The target is the DNA repair protein RecO from Erysipelotrichaceae.

Target sequence: MNSEYCAIVISYREYREHDAIIKLLDENGTISSLIARGVQKINSKNAAGCQQFTYGRYFVNERQSTVLHSLCSAECLRTYRDIREDLYMQSIASYMCEVIEKSDFEENAFPLLKTMLEHLSKKEQPFGVLCLFQAIVNRMHGIEPCVEGCVHCGTTKRIASISVQAGGFLCQSCMRMEDQLHTVERLKKFRLLVKAHLEHISLVLESACFDFDDFLIQYCFFAEYAGVSVKSIRFLKHLYALHIDKT

Starting binder: RRERRRRRALRRILESGNPELYQILVDLIKAWLKDEKEKIEELKKELEEFGVNGDDFMYVLVDGPPYDFDE

All structures and effects described here come from computation, not from experiment.

In the first candidate, P65->G + Y67->A keeps predicted binding steady. Both positions lie in the binder's C-terminal loop, where P65 rests against target T156 and Y67 grazes target I159 and K188. The smaller replacements make no lasting contact, which suggests that the originals contribute little. The starting binder remains the baseline.

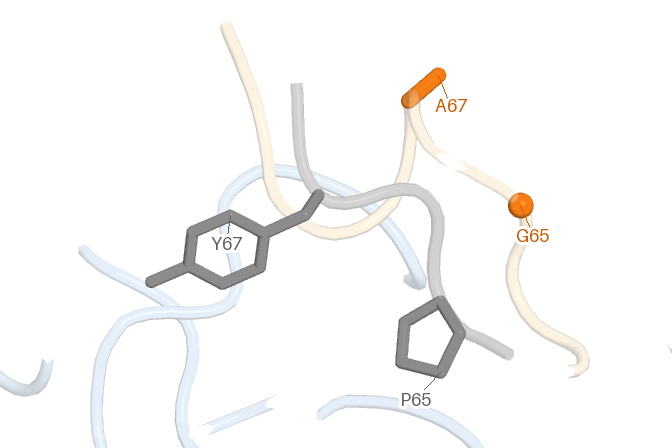
P65->G + Y67->A, with the old binder laid onto the new pose; close-ups show old side chains in gray, new ones in orange and target residues, when near enough, in blue. The close-ups each come from a single predicted structure, whose polar contacts are dashed; the text follows the consensus of the predictions, so the two can differ.

It would seem that V26->R + W32->E leaves modelled affinity lower. In binder helix 2, R26 gains a salt bridge to target E206, while E32 trades the tryptophan's packing against target K188 for another. Exposed ion pairs may repay poorly the loss of an aromatic face along a lysine chain, although neither mutation is tested alone. Both are dropped.

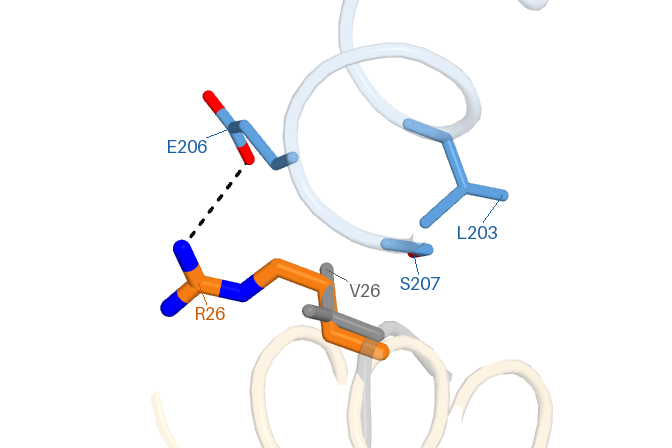
V26->R beside target L203, E206 and S207.

The P66->G + Y67->F substitution enhances predicted affinity and becomes the baseline. Both loop positions previously only brushed the target. Now G66 forms a backbone hydrogen bond to target K157, and F67 nestles among target E148, T156, I159, F169 and R191. Binder D68 and D70 gain backbone pairing with target I159, though binder L33 and D63 each give up an interaction. Plausibly, glycine frees the backbone while a ring without a hydroxyl is easier to bury, but the two effects cannot be separated.

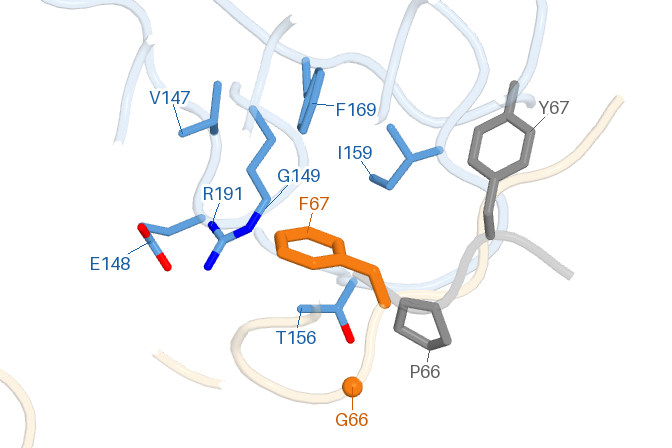
P66->G + Y67->F near target T156, I159, F169 and R191, with the old binder laid onto the new pose.

Here Y59->W + D68->L keeps computed binding steady, and the baseline stands. Position 59, in binder helix 4, only skims target R191 with either ring. In the loop, L68 exchanges backbone pairing for packing against target E148, T156 and R191, while binder G66 and F67 lose contacts. The gains and losses may cancel.

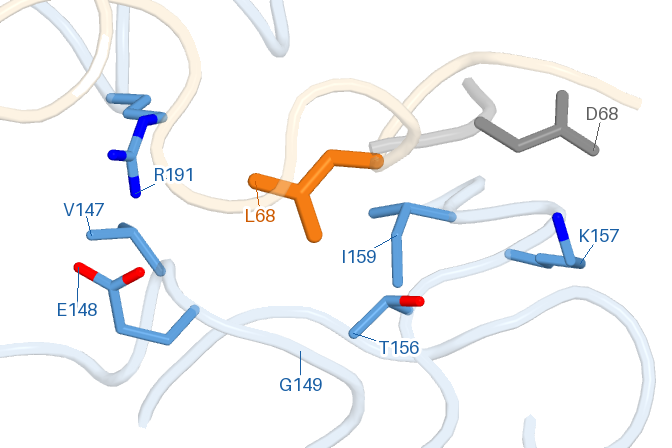
D68->L among target E148, T156, I159 and R191.

It would seem that D68->W + E71->L leaves predicted affinity lower, so neither is kept. The binder's terminal residue meets target V184 either way, but W68 loses the backbone hydrogen bonds to target T156, R158 and I159, and binder G66 and F67 again shed contacts. Unlike leucine, tryptophan finds almost no packing in return, which may explain the difference.

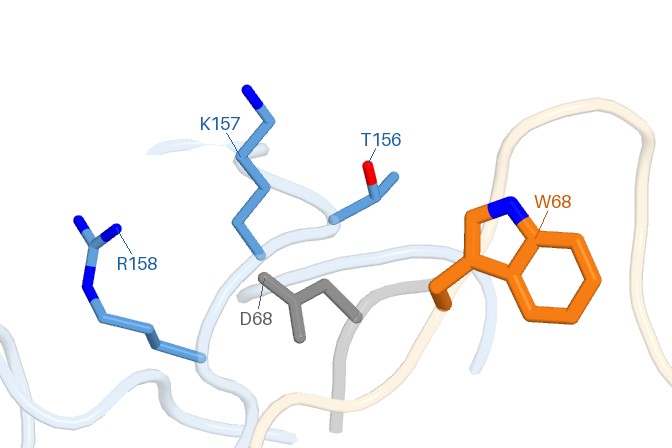
D68->W beside target T156, K157 and R158.

The V26->K + D63->A substitution enhances modelled affinity and is carried forward. K26 lies against target L203 and E206 and forms a salt bridge with the latter, a natural fit for a hydrocarbon chain with a positive tip. Binder loop position 63 hardly reaches target R191 before or after. The contacts point to the lysine, but the alanine may share the credit.

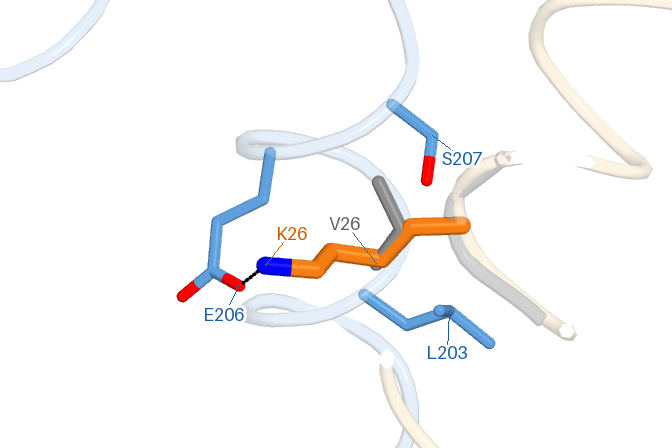
V26->K beside target L203, E206 and S207.

Here G66->N keeps predicted binding steady. Asparagine preserves the loop's backbone hydrogen bonds to target T156 and K157, so the main chain appears to do the work. The baseline retains glycine.

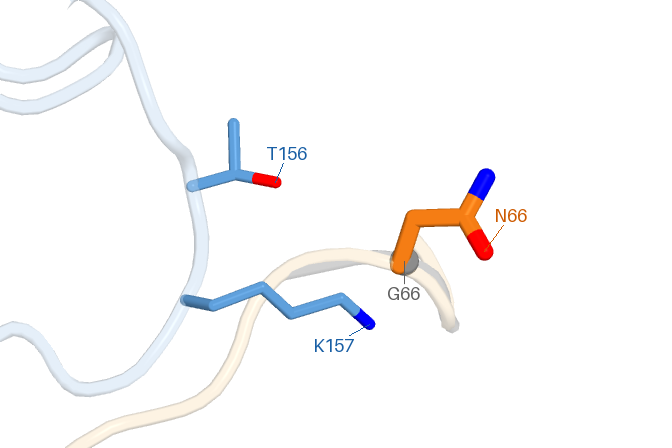
G66->N beside target T156 and K157.

It would seem that I29->L leaves computed affinity lower. This residue of binder helix 2 still touches target S207 but shifts from target L203 to L192. The isomers differ only in branching, so shape probably matters here beyond hydrophobicity. Isoleucine stays.

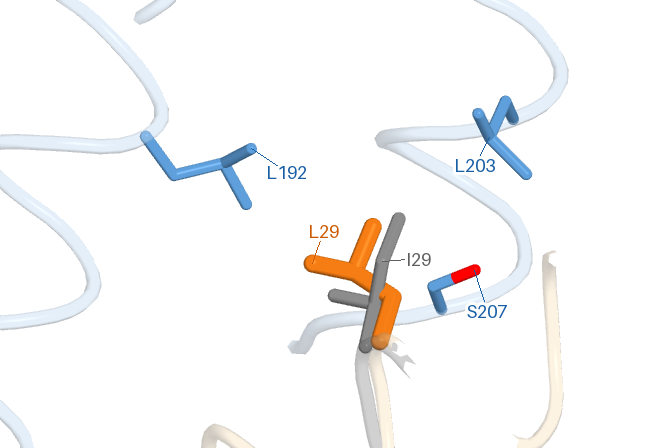
I29->L among target L192, L203 and S207.

The R7->F + L14->E substitution, in binder helix 1, sharply reduces predicted affinity and is discarded. F7 still leans on target H197 but cannot supply arginine's hydrogen bond to the backbone of target K195. E14 puts a carboxylate near target E199 and L203, where leucine merely grazed target H200, and binder Y22 loses its hold on target E206. Lost hydrogen bonds and an ill-placed charge could both contribute.

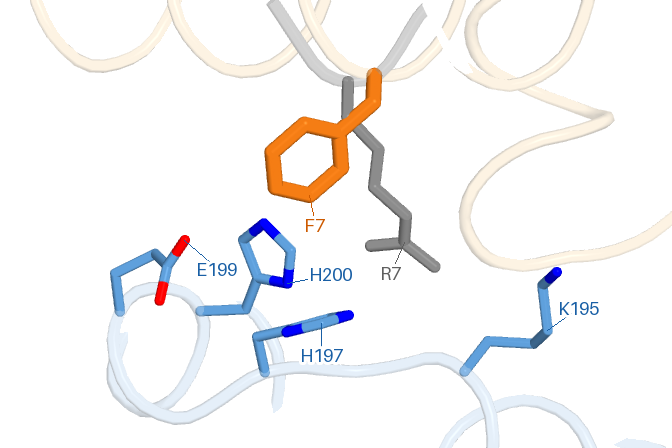
R7->F near target K195, H197, E199 and H200.

Here R11->A + D70->N keeps modelled binding steady, leaving the baseline unchanged. Binder helix 1 loses its salt bridge to target E199, and the loop loses one to target R158. N70 may compensate by touching target A160 and hydrogen bonding to target Q172 and the I159 backbone.

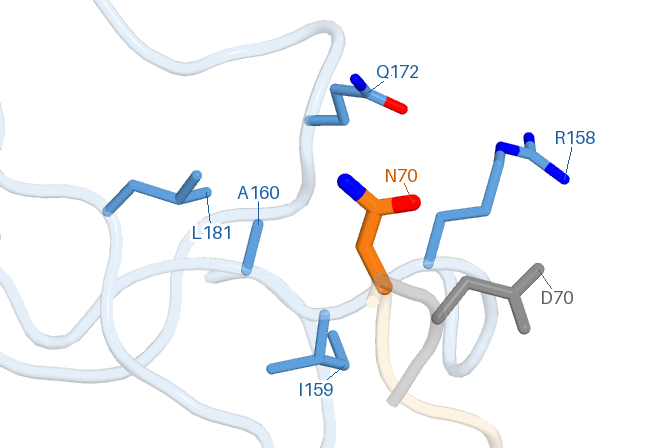
D70->N beside target R158, I159, A160 and Q172.

It would seem that K26->E leaves predicted affinity lower. Packing against target L203 and E206 persists, but the salt bridge becomes a meeting of like charges, and binder Y22 also lets go of target E206. This single mutation suggests that charge matters at position 26, and lysine is retained.

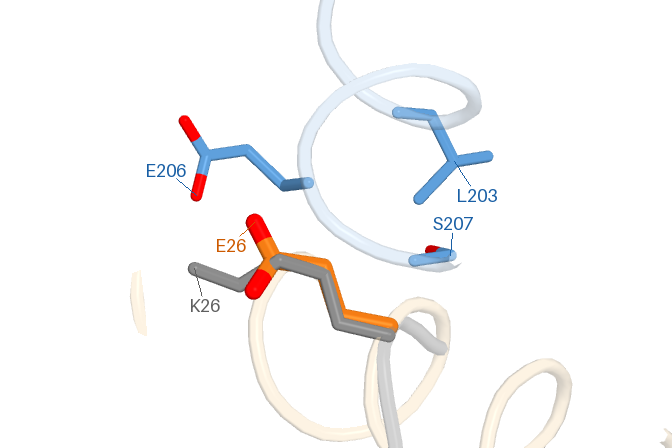
K26->E beside target L203, E206 and S207.

The V62->A + G66->L substitution reduces computed affinity and is set aside. A62 preserves the backbone hydrogen bond to target R191. L66 keeps the bond to target T156 but loses that to K157, while binder D68 unpairs from target I159. Leucine may suit this loop conformation less well than glycine or asparagine, though a cost from the alanine is not excluded.

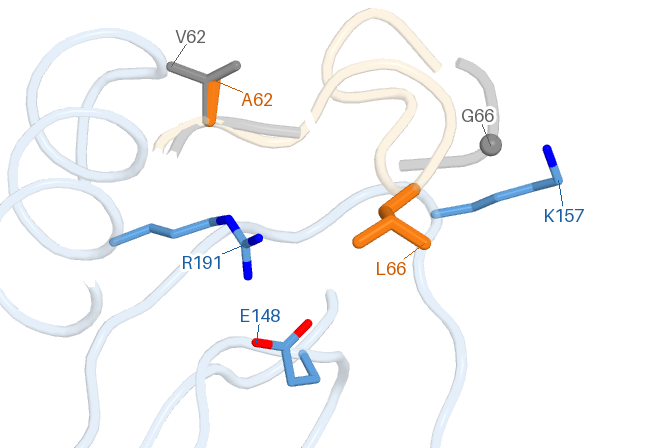
V62->A + G66->L with target E148, K157 and R191.

Here K30->V keeps predicted binding steady. Either side chain reaches from binder helix 2 to target S207, so this contact apparently needs no charge. The baseline keeps lysine.

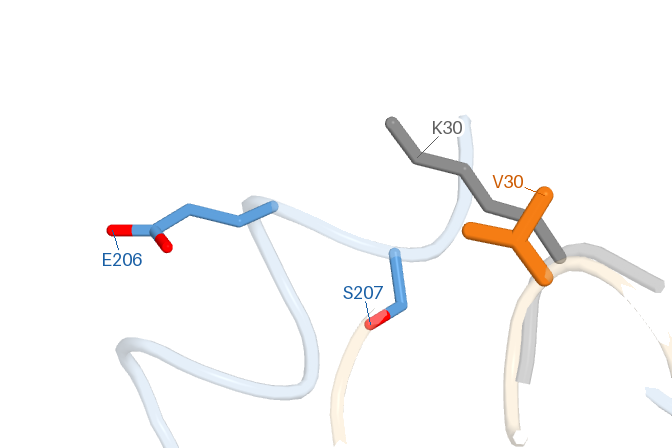
K30->V beside target E206 and S207.

It would seem that L21->I leaves modelled affinity higher, and this candidate becomes the baseline. Neither residue, in binder helix 2, makes lasting contact with the target. Elsewhere, binder D68 gains a salt bridge to target K157, but binder E3 nears the like-charged target E148 and binder Y59 loses a backbone hydrogen bond to target R191. These mixed changes do not clearly explain the gain.

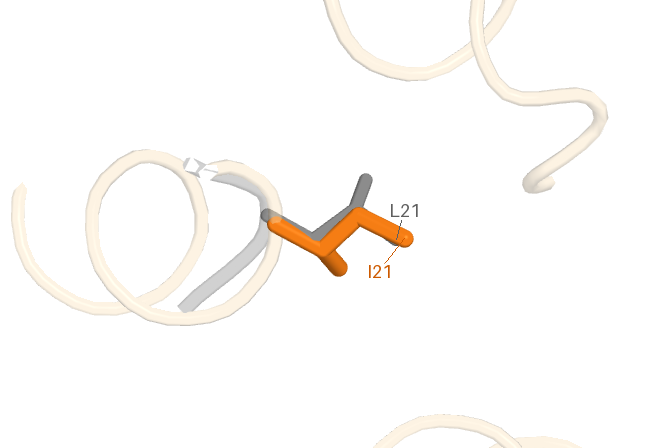
L21->I, with no target residue near enough to draw.

The E38->A + Y59->E substitution is neutral with respect to predicted affinity and is not adopted. Position 38, in binder helix 3, has no stable target contact, and position 59 stays at the fringe of target R191 and K195. Binder R7 loses hydrogen bonds to target K195 and H197 but also escapes that lysine's positive charge, perhaps an even trade.

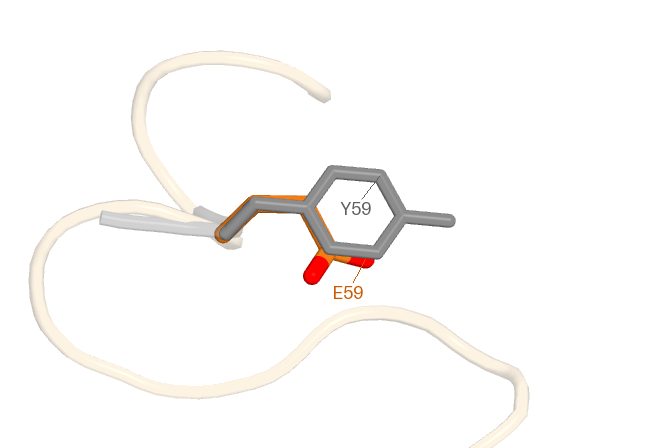
Y59->E, with no target residue near enough to draw.

The best design carries L21->I + V26->K + D63->A + P66->G + Y67->F. It is predicted to bind far better than the starting binder, and its interface is modelled with confidence.

Final binder: RRERRRRRALRRILESGNPEIYQILKDLIKAWLKDEKEKIEELKKELEEFGVNGDDFMYVLVAGPGFDFDE

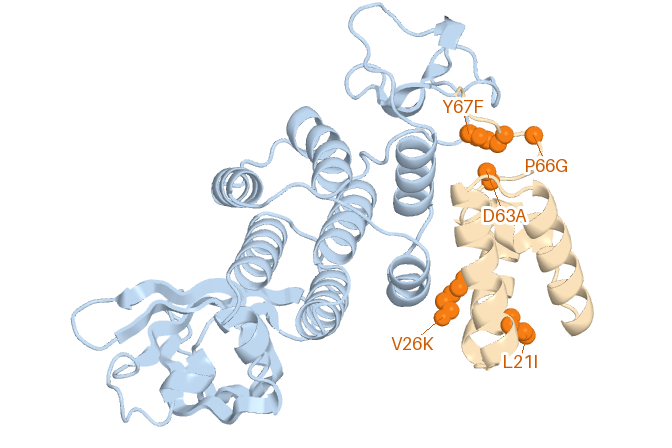
The final complex, with the target in pale blue, the binder in pale orange and side chains that differ from the start as orange spheres.

The predictions favor a binder that holds RecO with both its helices and its C-terminal loop. In the loop, they favor phenylalanines at 67 and 69 against target I159 and F169, and an adaptable residue, glycine or asparagine, at 66. Backbone hydrogen bonds from binder positions 66, 68 and 70 then follow the target from T156 to I159. In helix 2, they favor lysine at 26 opposite target E206, isoleucine at 29 against target L203 and, for unclear reasons, isoleucine at 21. Binder Y22 adds a hydrogen bond to target E206, and paired mutations suggest keeping binder W32 on target K188 and binder R7 near target K195 and H197.

Binder positions 11, 30, 38, 59 and 70 appear to tolerate the replacements tried. The predictions argue against a negative charge at 26 and leucine at 29. Less certainly, since these changes come in pairs, they also disfavor phenylalanine at 7 with glutamate at 14, and bulky loop residues that break backbone hydrogen bonds without adding packing.